The surface covered by this nanobody consisted of a loop near the target's N-terminus, bearing a phenylalanine among charged residues, and a neighbouring strand with the loop leading into it. The target was an Arm DNA-binding domain-containing protein from Bacteroidota, or possibly one domain of it.

Target sequence: MRRKKGFEYGEGKYYLTIKSSPNNITLYRESKGSAVQAYFRYKGVGKDVEWQGQWNGKEFVDSQEPRHVPEMA

Starting nanobody: QLQLVESGGGLVQAGGSMRLSCAASGTLPISAVGWHRQAPGKQRELVARITSGGTYYDDSVKGRFTISRDNTKNTVYLQMNSLKVEDTAVYYCGAEVPIDYRRRLYAIYWGQGTQVTVSS

The two are predicted to dock like this:
Amino acid sequence: MRRKKGFEYGEGKYYLTIKSSPNNITLYRESKGSAVQAYFRYKGVGKDVEWQGQWNGKEFVDSQEPRHVPEMA
Amino acid sequence: QLQLVESGGGLVQAGGSMRLSCAASGTLPISAVGWHRQAPGKQRELVARITSGGTYYDDSVKGRFTISRDNTKNTVYLQMNSLKVEDTAVYYCGAEVPIDYRRRLYAIYWGQGTQVTVSS
Repeated sequence: MRRKKGFEYGEGKYYLTIKSSPNNITLYRESKGSAVQAYFRYKGVGKDVEWQGQWNGKEFVDSQEPRHVPEMA
Repeated sequence: QLQLVESGGGLVQAGGSMRLSCAASGTLPISAVGWHRQAPGKQRELVARITSGGTYYDDSVKGRFTISRDNTKNTVYLQMNSLKVEDTAVYYCGAEVPIDYRRRLYAIYWGQGTQVTVSS
């Protein structure tokens, strides 16, 4: 029982969903930059990817689909 | 590699009961299973979760819903009692699968969803 949250969305994390058969698969990253890189990586190999945005504890925010990989700060 | 099949949804009158089932098949390890629901125009929300460490319920369903697991059938159930019109939604079974043990990252595999409609 080391994972307290299990499948519950984590506050502050960025989510994307790969639309696939037989199951849709939701992934997350800790930062927006990492999530956007994953988003484009999966789209680049032909996956159908939905950008969910950042979970704020109640809803997804920052949910506008990314247009390009952000540069490192 | 992992498939989740929900069953048990349908139409029921307010005050009634319904049991949902989520049968898992495949070889991926599952660390947690839960039920989420999504009403039209709303975000998907967690309803109940079961892990080896116990259960969790959203406040809106406590005392009315019970999540349980049958390890011999690899199936998780959601018993829903005293149903209300506001419980109307598509119910999704979600399974947590570890994808990076060292970083404690996981993916959520979703079932197809089953409609639950509660009429007044």

At the outset, binder residues A32, H36, L46, R49, E96 and I108 surrounded target F7, while CDR3 and framework W110 ran along target N23 to Y28. Numbering is sequential along each chain. Nothing was measured: all structures and outcomes came from a prediction model. Each mutant was built on the current lead, initially the starting nanobody.

## Mutant 1: G53L and R104D

In CDR2, G53 had no lasting contact, while R104 in CDR3 made a backbone hydrogen bond to target Y28. When both mutations were introduced, the predicted verdict for binding was impairment. No reliable pose emerged to explain why, and both were dropped.

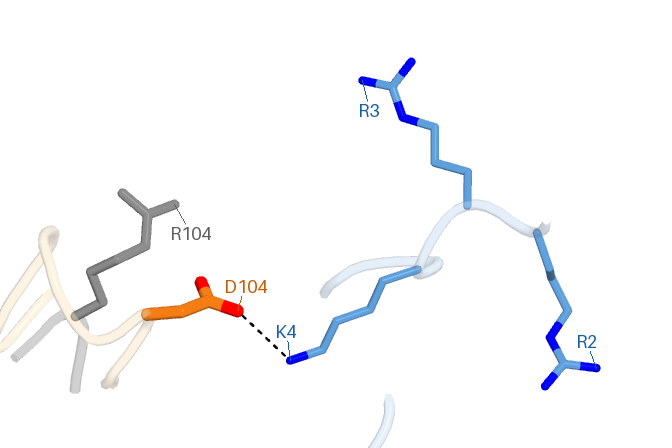
R104D is shown with target R2, R3 and K4 (old side chain gray, new one orange, target residues blue). The close-ups each come from a single predicted structure, whose polar contacts are dashed; the description keeps to bonds found in a majority of the models.

## Mutant 2: I99E

I99, in CDR3, only grazed target L27. Versus the current lead, I99E was predicted to bind better, and it was kept. The glutamate rested against target L27 and formed a salt bridge with target R29, which binder L105 now also touched. Pairing opposite charges probably supplied the gain.

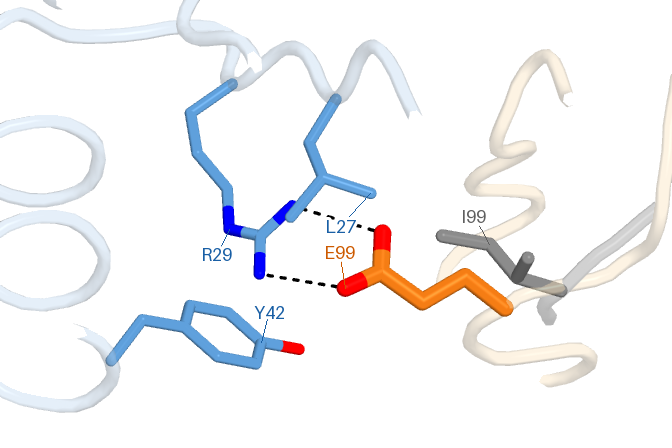
I99E is shown with target L27, R29 and Y42.

## Mutant 3: G94N and E99Y

G94, at the base of CDR3, lightly brushed target F7, and E99 engaged target L27 and R29. The computed effect of G94N with E99Y was greatly reduced binding, and the complex could not be placed reliably. Tyrosine cannot form the salt bridge, but the asparagine may also have contributed.

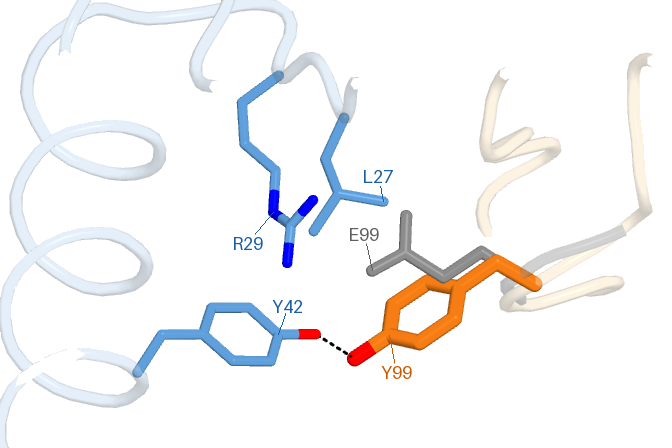
E99Y is shown with target L27, R29 and Y42.

## Mutant 4: V33M

V33, in CDR1, scarcely reached target F7. The V33M mutant probably bound better, according to the model, and became the current lead. Methionine hardly touched the target either, but binder R49 recovered its salt bridge to target E8, binder E96 hydrogen-bonded to the target F7 backbone, and binder Y109 met target N23. The benefit therefore seemed indirect.

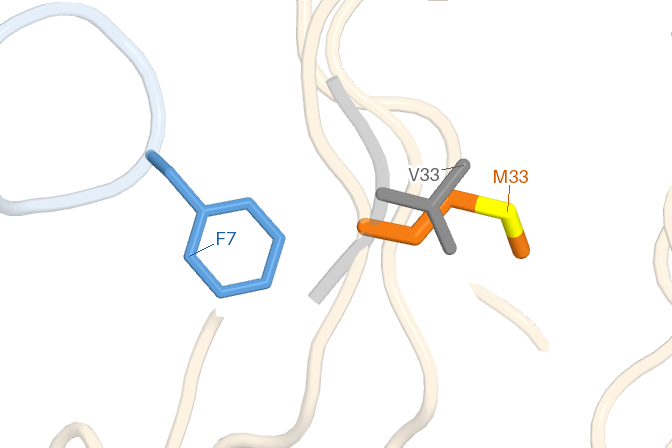
V33M is shown with target F7.

## Mutant 5: G94M

G94 lay at the edge of contact with target F7. Under G94M, predicted affinity moved downward. Methionine found no steady partner, and although binder L4 gained a backbone hydrogen bond to target N23, binder R49 let go of target F7 and E8. Adding a side chain here may have disturbed the surrounding pocket.

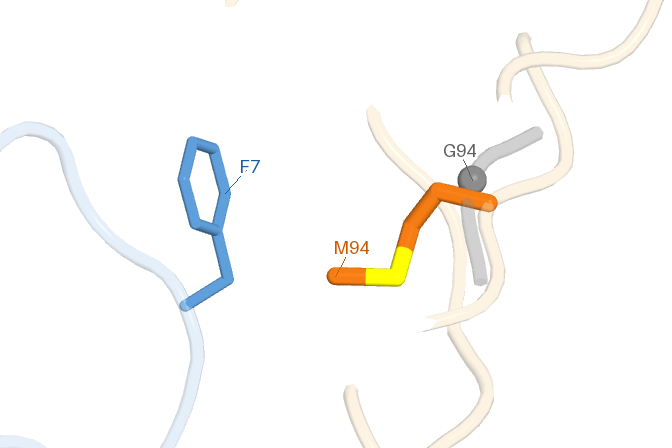
G94M is shown with target F7.

## Mutant 6: Y109W

Y109, in CDR3, lay against target N23 and I25. With Y109W introduced, the computed verdict was essentially no change, so tyrosine stayed. Tryptophan covered the same residues, suggesting that either ring sufficed. Binder E99 added contacts with target L27 and Y42, to no evident benefit.

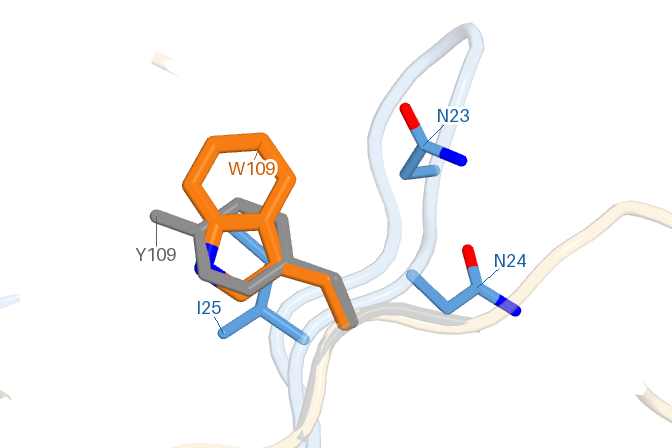
Y109W is shown with target N23, N24 and I25.

## Mutant 7: R49D

R49, in CDR2, leaned on target F7 and paired with target E8. Versus the current lead, R49D was predicted to bind worse. Aspartate formed a salt bridge with target R3 and hydrogen bonds to the backbone of target G6 and F7. These apparently could not replace the long arginine's packing and its charge match with target E8.

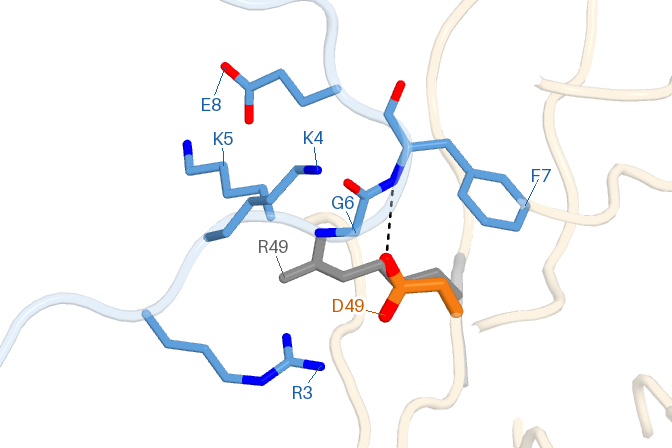
R49D is shown with target residues R3 through E8.

## Mutant 8: E96A and Y109F

In CDR3, E96 hydrogen-bonded to the backbone of target G6 and F7, and Y109 covered target N23 and I25. The double mutant was expected to bind better, and both mutations were carried forward. A96 nestled against target F7, F109 kept the tyrosine's contacts, and binder A32, R49 and Y106 picked up target F7, K4 and K5, respectively. Burying a carboxylate is costly, so its removal may have helped, although neither mutation was tested alone.

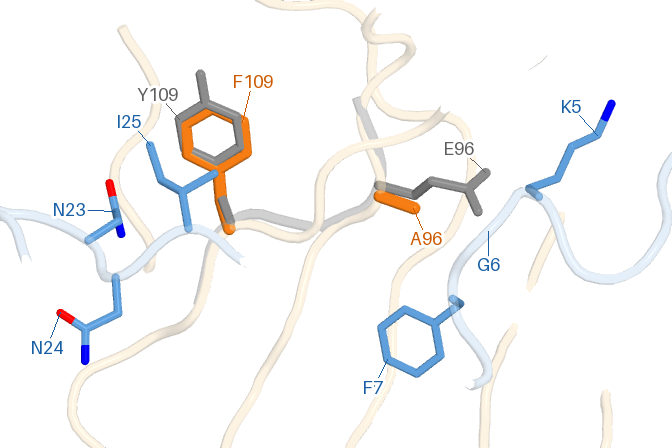
E96A and Y109F are shown with target K5 to F7 and N23 to I25.

## Mutant 9: A96D and L105E

A96 touched target F7, and L105, also in CDR3, lay across target Y28 and R29. The modelled effect of A96D with L105E was reduced target engagement. D96 hydrogen-bonded to target Y28 and the target F7 backbone, while E105 retained only target R29. The new bonds may not have repaid the cost of stripping water from two acids, but their separate effects remained unknown.

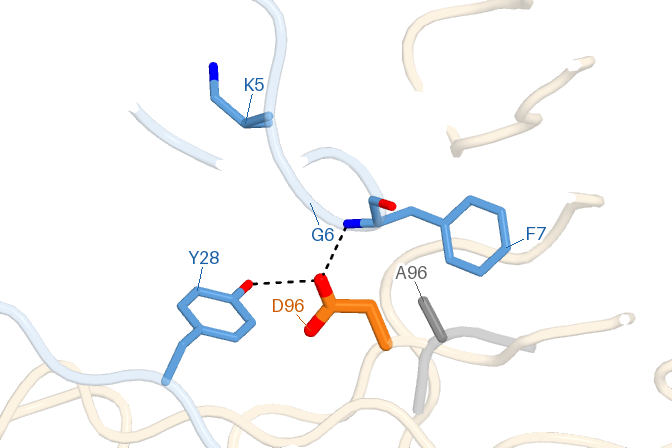
A96D is shown with target K5, G6, F7 and Y28.

## Mutant 10: S31I and L105Y

S31, in CDR1, contacted target K5, and L105 contacted target Y28 and R29. This mutant probably bound worse, by the prediction. Y105 extended to target E30, but binder I31 and Y106 were both out of contact with target K5. A looser hold on that loop may have outweighed the added reach.

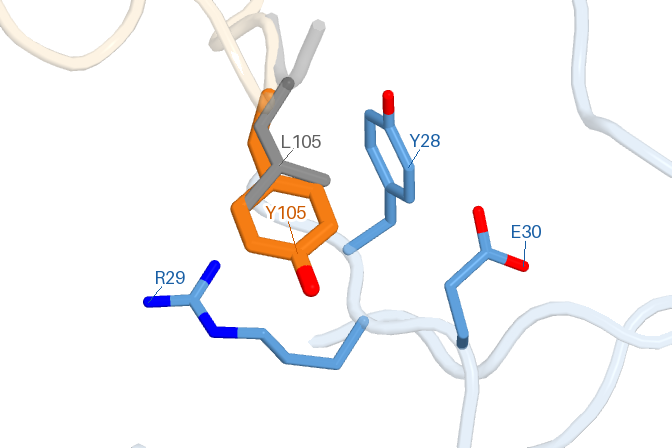
L105Y is shown with target Y28, R29 and E30.

## Mutant 11: F109S

F109 sat over target N23 and I25. Under F109S, computed affinity fell steeply. Serine merely skimmed target N23 and N24 and no longer reached target I25, suggesting that this patch needed a broad, hydrophobic partner.

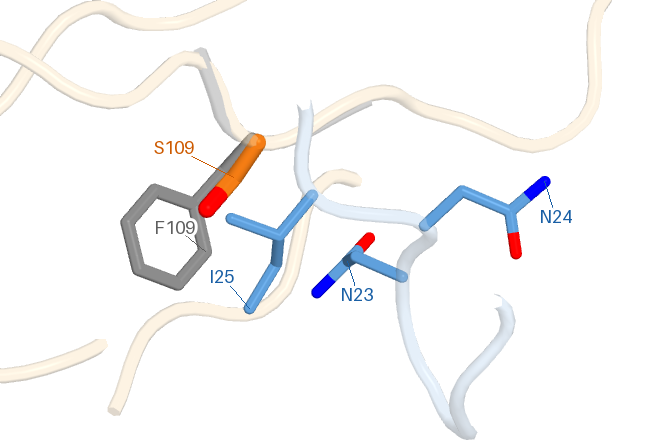
F109S is shown with target N23, N24 and I25.

## Mutant 12: R49T and Y106F

R49 by now engaged target R3, K4, F7 and E8. In CDR3, Y106 touched target K5 and G6 and made a backbone hydrogen bond to target Y28. With both mutations introduced, the predicted verdict was impairment. F106 preserved those contacts, whereas T49 kept only target F7, making the lost arginine the likelier, though unproven, cause.

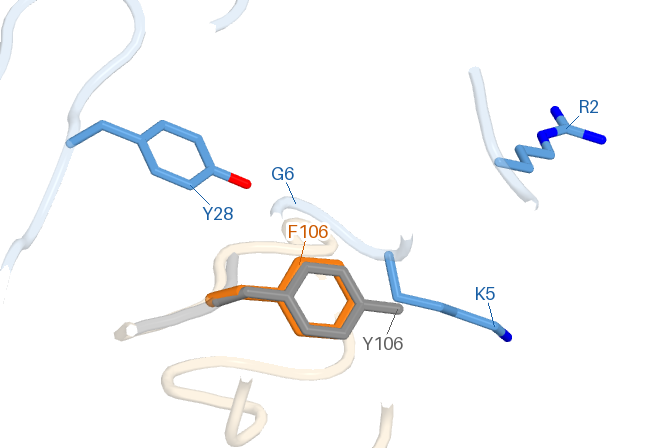
Y106F is shown with target R2, K5, G6 and Y28.

## Mutant 13: F109W

This mutation enlarged the ring facing target N23 and I25. Versus the current lead, F109W was predicted to bind about equally well, and phenylalanine stayed. The contacts were unchanged, so extra ring area apparently offered little.

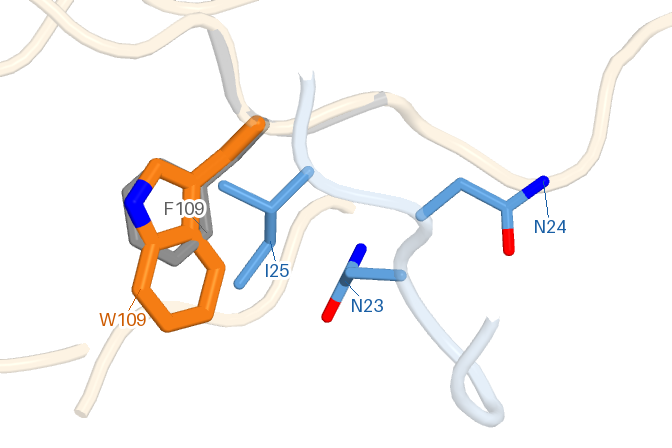
F109W is shown with target N23, N24 and I25.

## Mutant 14: I108V

I108, in CDR3, touched target F7 and paired backbone to backbone with target T26. Modelled engagement with I108V was comparable to that of the current lead, which was retained. Valine kept both interactions, so the missing methyl group seemed dispensable.

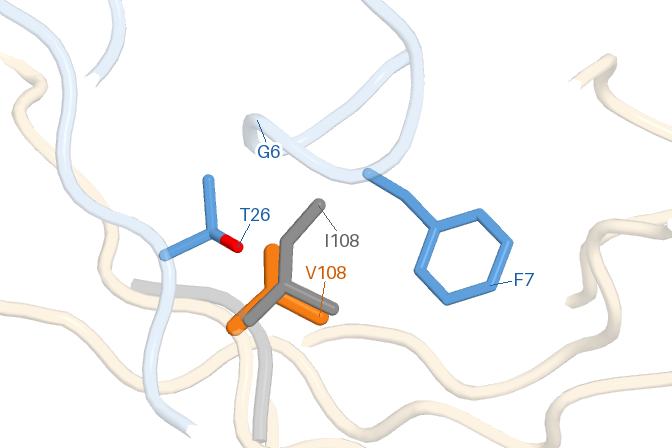
I108V is shown with target G6, F7 and T26.

## Mutant 15: M33Y

M33 made only marginal contact with target F7. The M33Y mutant was expected to bind worse. Tyrosine was equally peripheral, but framework H36 and L46 lost target F7, even as binder W110 gained it. A rigid ring perhaps distorted a pocket that flexible methionine had supported.

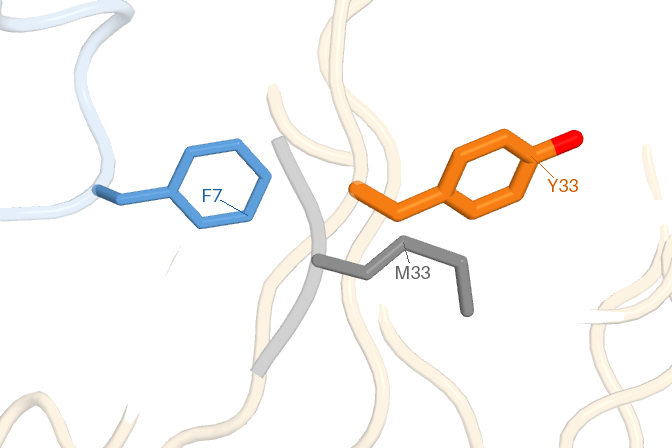
M33Y is shown with target F7.

## Mutant 16: A32W

A32, in CDR1, sat directly against target F7. Under A32W, predicted affinity dropped sharply. Tryptophan contacted target G6 and F7, but binder H36 lost its hydrogen bond to the target F7 backbone, and binder R49 and Y106 released target K4 and K5. The bulk probably displaced the target loop.

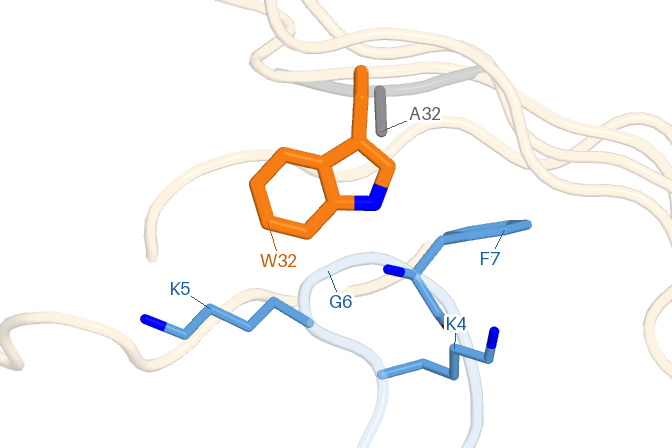
A32W is shown with target K4, K5, G6 and F7.

## Mutant 17: G94V and F109D

G94 grazed target F7, and F109 covered target N23 and I25. When both mutations were introduced, the computed verdict was severe impairment. Without a trustworthy pose, contacts offered no explanation, although the result echoed those for G94M and F109S.

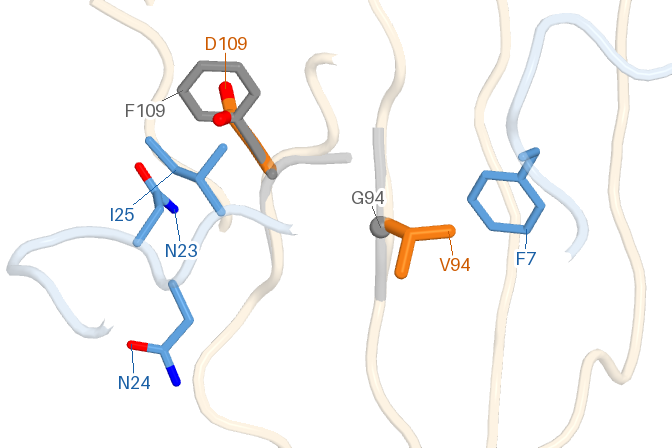
G94V and F109D are laid onto the current lead's pose, with target F7, N23, N24 and I25.

## What the predictions favored

The best design of the series carried V33M, E96A, I99E and Y109F. It was predicted to bind far better than the start, through a confidently modelled interface.

Final nanobody: QLQLVESGGGLVQAGGSMRLSCAASGTLPISAMGWHRQAPGKQRELVARITSGGTYYDDSVKGRFTISRDNTKNTVYLQMNSLKVEDTAVYYCGAAVPEDYRRRLYAIFWGQGTQVTVSS

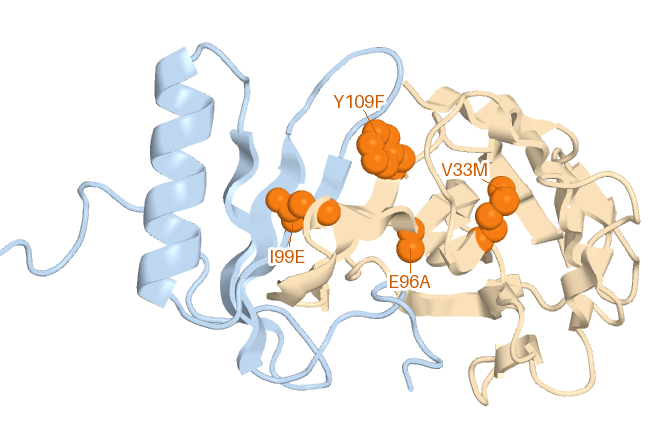
The final complex is shown with the target pale blue, the binder pale orange and the mutated side chains as orange spheres.

The predictions favored a close-fitting pocket around target F7, with small side chains at binder positions 32 and 96, supported by H36, L46 and either isoleucine or valine at 108. At its margins, they preferred methionine at 33 and glycine at 94. Charge was useful where it had a suitable partner, with binder R49 facing target E8 and binder E99 facing target R29.

Along the strand, binder R104, Y106, I108 and W110 supplied backbone hydrogen bonds, and L105 covered target Y28 and R29. Binder position 109 called for an aromatic ring over target N23 and I25, with little apparent preference for which. The predictions argued against bulk at binder positions 32 and 94, tyrosine at 33, replacing R49, a small polar residue at 109 and, less certainly, an acid at 96.